Mutating a nanobody against an Alicyclobacillus ribosomal protein

The starting design is a 112-residue nanobody that sits mainly on the helices of an L7Ae/L30e/S12e/Gadd45 family ribosomal protein from Alicyclobacillus. All structures and outcomes here are computed predictions, untested by experiment.

Target: MDDPTEPTPALAASELRTLNNWLGLAMRAGRMRVGSEAALAAVRARQAQLVVLAGDAGANVAKKFRDKCTYYQVPLLRGPDKDMFGRALGRRAVVVAAVLDAAFAERLRRSLLAIYGGEAFDETEGL

Starting nanobody: EVQLVESGGGLVQAGGSLRLSCVASGINYDSPFLAWYRQPPGNERDWVATIYDDETLYADSVKGRFTVSRDNAKNTLYLQMNSLEPEDTATYYCWDMELGIWGQGTLVTVSS

Predicted structure:
């Protein structure tokens, strides 16, 4: 049997388009809170179902959200780089966003794990 | 040019049902993602349901009562609304994410 764990280049591009579309849909649906202040407020109010951190987010912001999401038991996942994340959400650049709806969060989680893996961030991956 | 036209709205008593249609007109229209939104009187437009390819998502307020579906041969998106409540009173809009366009809306009034 072939190894199913390595996607082809065409499949990987399709998965990225699908992720970007679902991010846009969640934003249009009003189920996203964008930016560090808004996302942190959603986490502290226990409204966040998922937090997505840009893949090139700085180490300080990554540590802050890792600590807060651990405390409030909110999943934290690595997402696209700031510019791509911003474009998907209709913004210039986005460092972090919170997802407020459980159904959108589960759908986005599947795509994010498939594309970027499980851990959101540490210092060696924070480029 | 593509246009979205909603229909099927009207006056219904609480507990009743309606089916809304959104017909897309245009050459070679084949959008993978469409959504229903609603605007209650005096309020902002709010998300109701989305269909992307064969995947569907619903706002919590309508889960279990509303069903979205599509007929690609007819370029039609449907919203089946059951167990209607007065809080469902709104103008319902169809939206296409790829084209960034809205329909003109169809009014649903649910009386107690």

Residues are numbered sequentially along each chain, not by an antibody scheme. The nanobody's CDR2 covers the target's T18, N21, W22, L25, A103, F104, R107 and R110. CDR1 reaches N21, and CDR3 lies against N21, G24, L25 and R28. The framework also takes part, meeting the target's R28, A29, R31 and F104. Each new design is made from the working design, the best so far, and compared with it.

What does T50D do in CDR2? It is predicted to be severely damaging. The binder's T50 rests against the target's L25, whereas the aspartate variant cannot be placed reliably on the target. A likely reason is the cost of burying a charge beside a hydrophobic side chain.

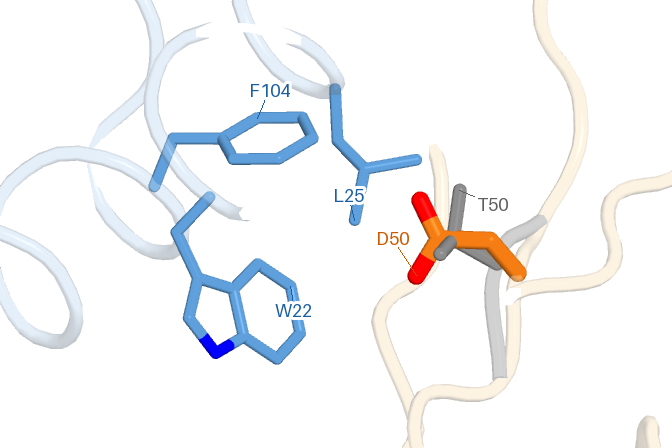
T50D laid onto the earlier pose near W22, L25 and F104, with the old side chain gray, the new one orange and target residues blue. In every panel, a dashed line is a polar contact in that particular model; the text follows the consensus of the predictions, so the two can differ.

How does N28G/P32D fare in CDR1? The pair ranks worse and is dropped. Neither binder position holds a lasting contact before or after, so contacts do not explain the loss. Adding glycine and removing proline could loosen the loop, but their effects cannot be separated.

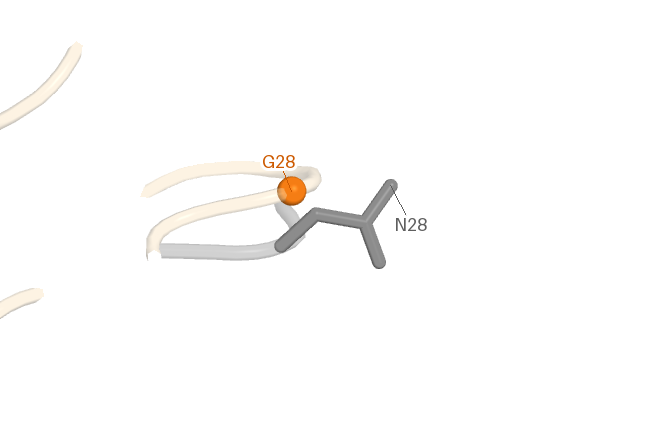
N28G, with no target residue close enough to draw.

What follows from E55I in CDR2? This design is expected to be a weaker binder. E55 lies against the target's W22 and R107 and forms salt bridges with R107 and R110. Isoleucine keeps the packing but loses both bridges, which suggests that the negative charge matters.

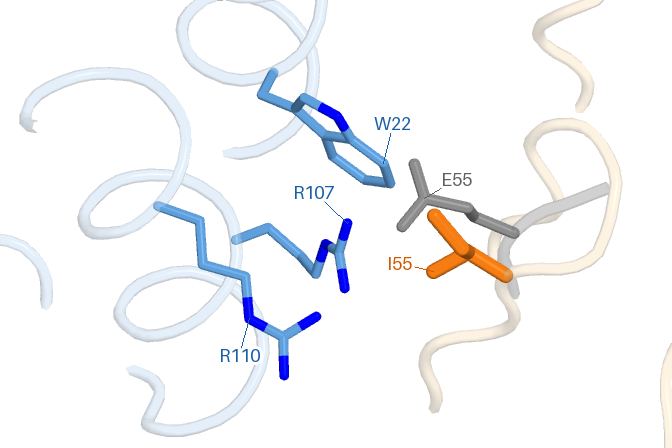
E55I beside the target's W22, R107 and R110.

Does L99N in CDR3 make a difference? It is predicted to be tolerated, with no real gain, so L99 stays. Neither side chain steadily touches the target, which may be why polarity matters little here.

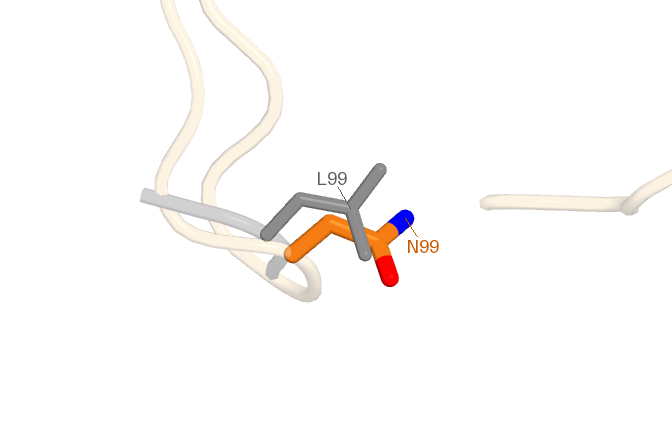
L99N, with no target residue near enough to show.

What happens with E55R/A59R, both in CDR2? The result is a large predicted loss, and the model finds no trustworthy pose. Arginine at 55 would face the target's R107 and R110, turning attraction into repulsion. The binder's A59 only grazes R31, another target arginine, so either mutation or both could be responsible.

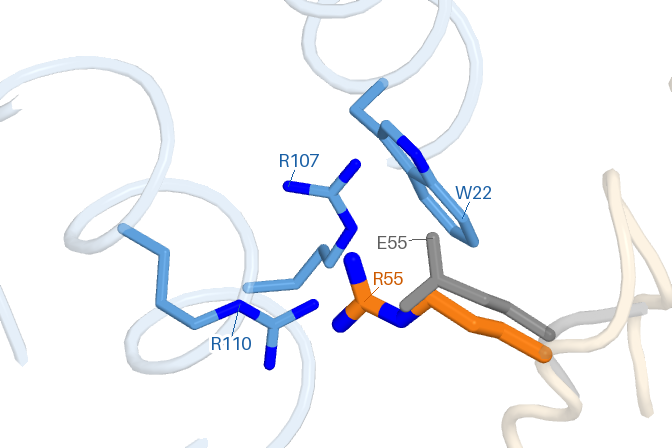
E55R laid onto the earlier pose, with the target's W22, R107 and R110.

How does Y52E in CDR2 compare? It ranks far worse. Y52 leans on the target's T18 and W22 and hydrogen-bonds to N21, while the glutamate variant has no dependable placement. A charged chain probably cannot replace a ring that supplies both a broad surface and a hydroxyl.

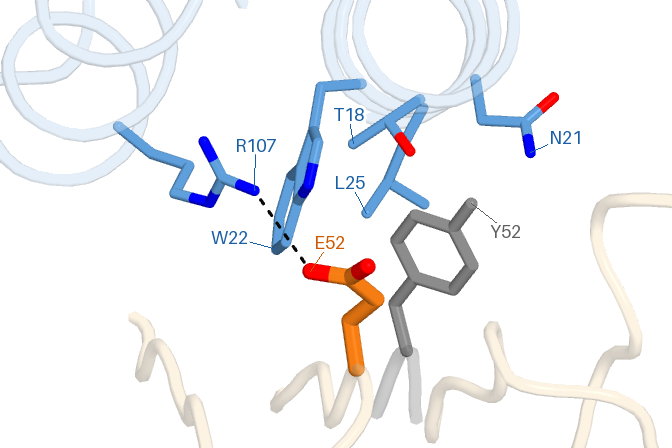
Y52E among the target's T18, N21, W22, L25 and R107.

What about T50N in CDR2? It ranks about level with the working design, which keeps T50. Threonine's packing on the target's L25 gives way to glancing contacts with W22, L25 and F104. Asparagine is close to aspartate in size but neutral, supporting the inference that charge was the trouble with T50D.

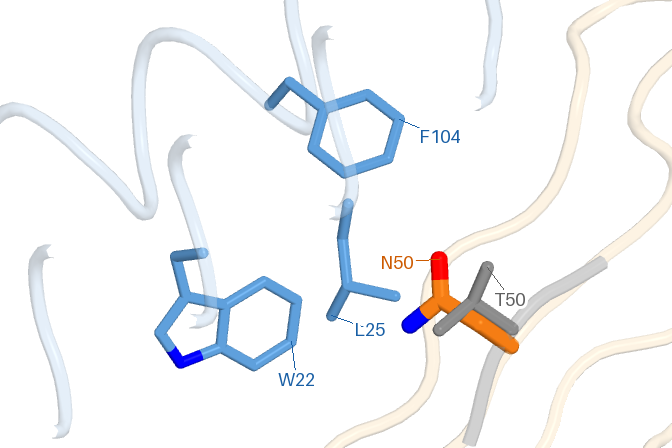
T50N near the target's W22, L25 and F104.

What is the effect of F33M in CDR1? It is predicted to be advantageous, and M33 enters the working design. Both side chains pack against the target's N21, so the contacts offer no clear explanation. Flexible methionine may fit the space more comfortably than a rigid ring.

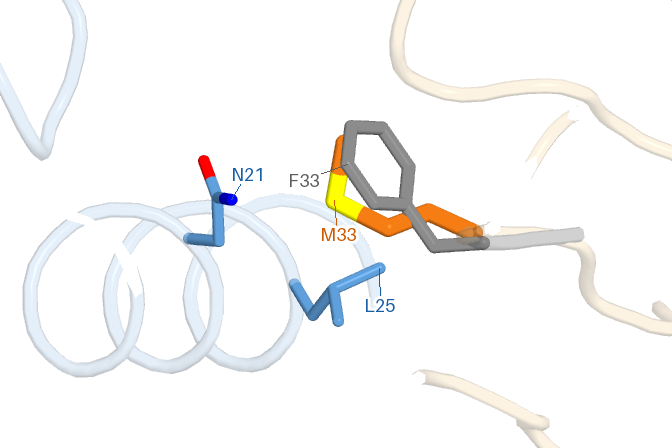
F33M beside the target's N21 and L25.

Where does L57H/Y58F in CDR2 leave the design? It is expected to be a much weaker binder, and its placement becomes uncertain. L57 nestles against the target's W22, A103 and F104, while Y58 only brushes A103. Polar histidine in that hydrophobic patch is the likelier culprit, though the pair does not isolate it.

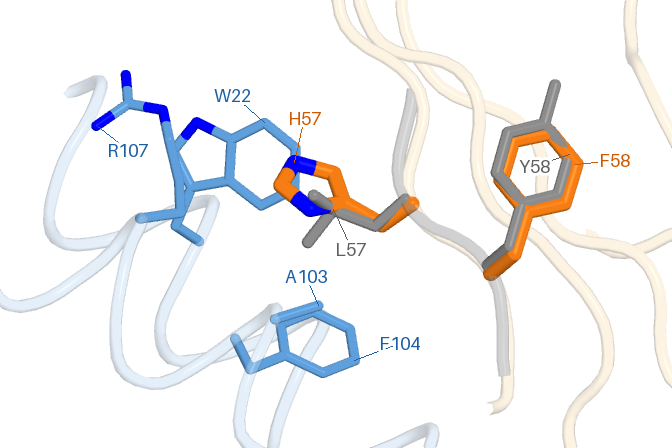
L57H/Y58F laid onto the earlier pose, with the target's W22, A103, F104 and R107.

How does G100D in CDR3 turn out? It brings a predicted gain and joins M33 in the working design. Glycine has no persistent contact, but aspartate forms a salt bridge with the target's R28, and the binder's W95 picks up packing on L25. The charge pairing may help, as may a better-seated loop.

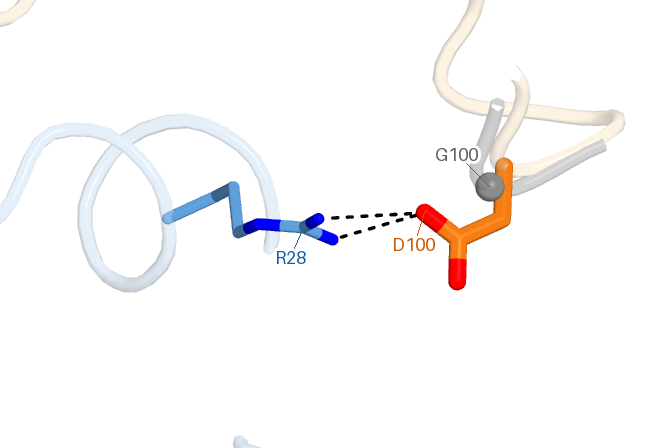
G100D next to the target's R28.

What does E55Y do in CDR2? The design ranks far worse, with no reliable pose. Like isoleucine, tyrosine cannot form the salt bridges to the target's R107 and R110. Its greater bulk may also crowd W22, which would account for the larger loss.

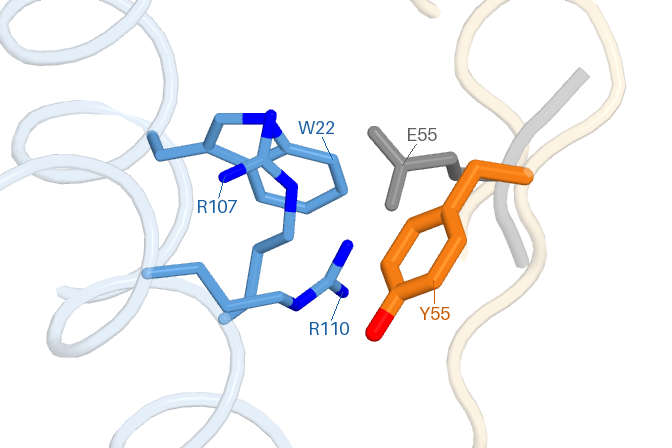
E55Y laid onto the earlier pose near the target's W22, R107 and R110.

Does D100E in CDR3 change anything? The ranking is essentially unchanged, and D100 is retained. The longer glutamate loses the bridge to the target's R28, and the binder's W95 and M97 lose their packing on L25 and N21, respectively. The contacts do not explain this tolerance. Perhaps a negative charge near R28 is useful even without a fixed bridge.

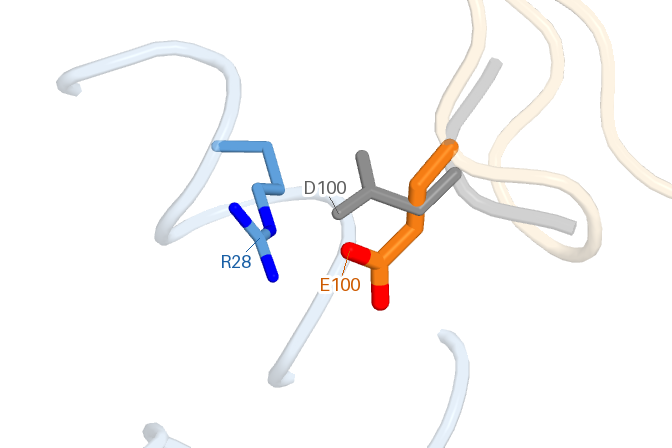
D100E with the target's R28.

What comes of W95E in CDR3? The mutation is predicted to be highly damaging. Tryptophan covers the target's L25 and R28, whereas glutamate makes only a salt bridge with R28. The binder's Y37 also loses its packing on R28 and its hydrogen bond to the A29 backbone, and M97 slips off N21. The large ring seems to support neighboring contacts in a way a charge pair cannot.

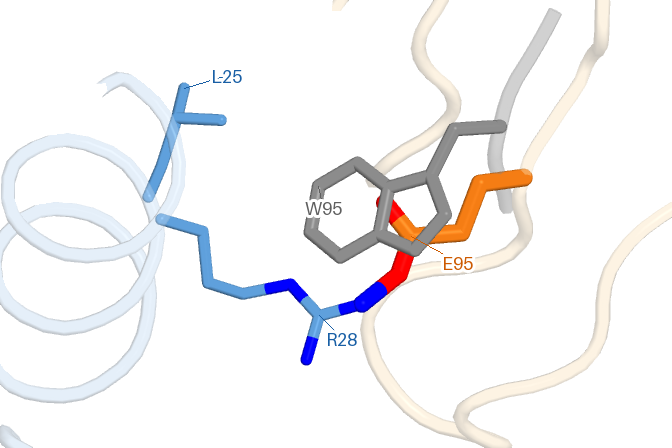
W95E beside the target's L25 and R28.

How does Y52W/L57V fare in CDR2? A large predicted loss follows, with no convincing pose. In the working design, Y52 hydrogen-bonds to the target's N21 and packs against N21, W22 and L25, while L57 meets W22, A103 and F104. Tryptophan adds bulk and lacks the hydroxyl, and valine may be too short, but the blame cannot be divided.

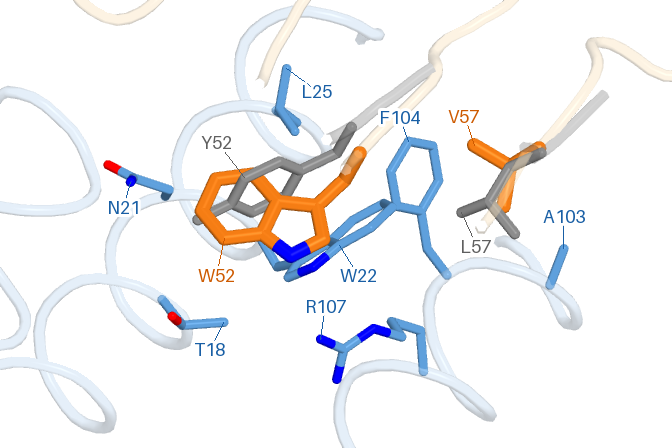
Y52W/L57V among the target's T18, N21, W22, L25, A103, F104 and R107.

What does L57Y do in CDR2? This design is expected to be a far weaker binder, and cannot be positioned with confidence. Tyrosine is probably too large for the space leucine fills by the target's W22, A103 and F104. Together with the histidine and valine designs, this suggests a closely fitted site, although only tyrosine is tried alone.

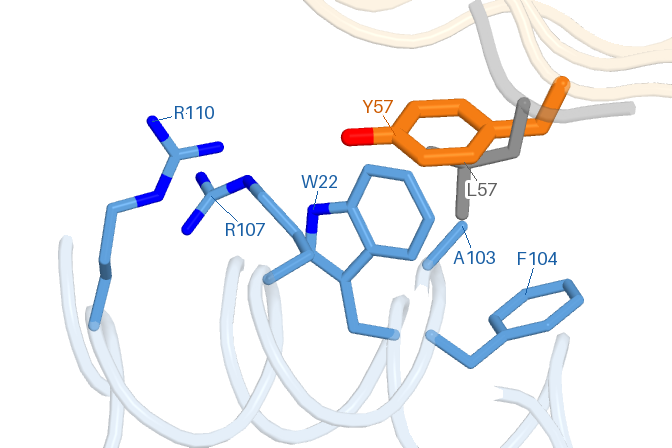
L57Y laid onto the earlier pose, with the target's W22, A103, F104, R107 and R110.

What happens with M33I/M97F, in CDR1 and CDR3? The pair ranks better and becomes the working design. I33 keeps the contact with the target's N21 and adds L25, while F97 covers N21, G24 and L25 as methionine did. Elsewhere, the binder's L57 gains packing on R107, Y37 loses it on R28, and Y52 loses it on L25. Stiffer hydrophobic side chains may fit this helix more snugly, but neither mutation can be credited alone.

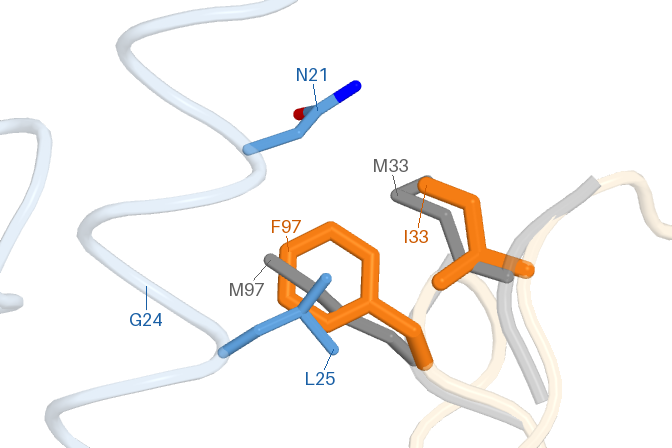
M33I/M97F against the target's N21, G24 and L25.

The best design overall carries F33I/M97F/G100D relative to the start. It ranks far better than the starting nanobody, and its interface is predicted with confidence.

Final nanobody: EVQLVESGGGLVQAGGSLRLSCVASGINYDSPILAWYRQPPGNERDWVATIYDDETLYADSVKGRFTVSRDNAKNTLYLQMNSLEPEDTATYYCWDFELDIWGQGTLVTVSS

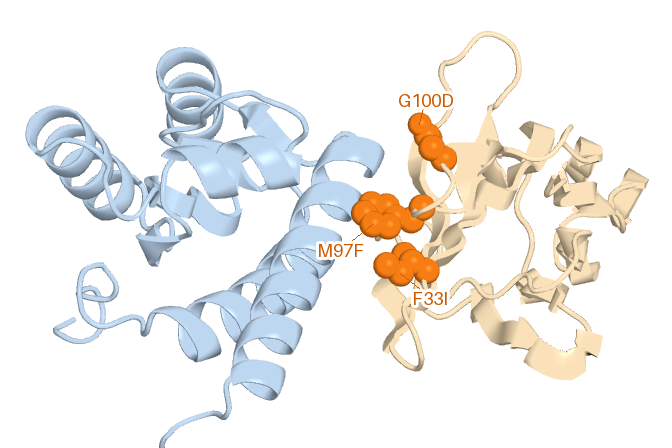
The final complex, with the target pale blue, the binder pale orange and side chains that differ from the start as orange spheres.

Against this target, the predictions favor a close-fitting, largely hydrophobic center bordered by acidic side chains. The binder's I33, W95 and F97 cover the helix from N21 to R28, Y52 provides a ring and a hydrogen bond to N21, and L57 fits against W22, A103 and F104. Position 50 accepts a small neutral residue. Negative charge is favored at 55, facing R107 and R110, and at 100, near R28, where either acid serves.

The framework's Y37, W47 and D46 complete the interface at R28, A29, F104 and R31, but are never varied. Neither is D60, which sits near the target's like-charged D101. The predictions argue against acids at 50, 52 and 95, against giving up the negative charge at 55, and against a bulky ring at 57.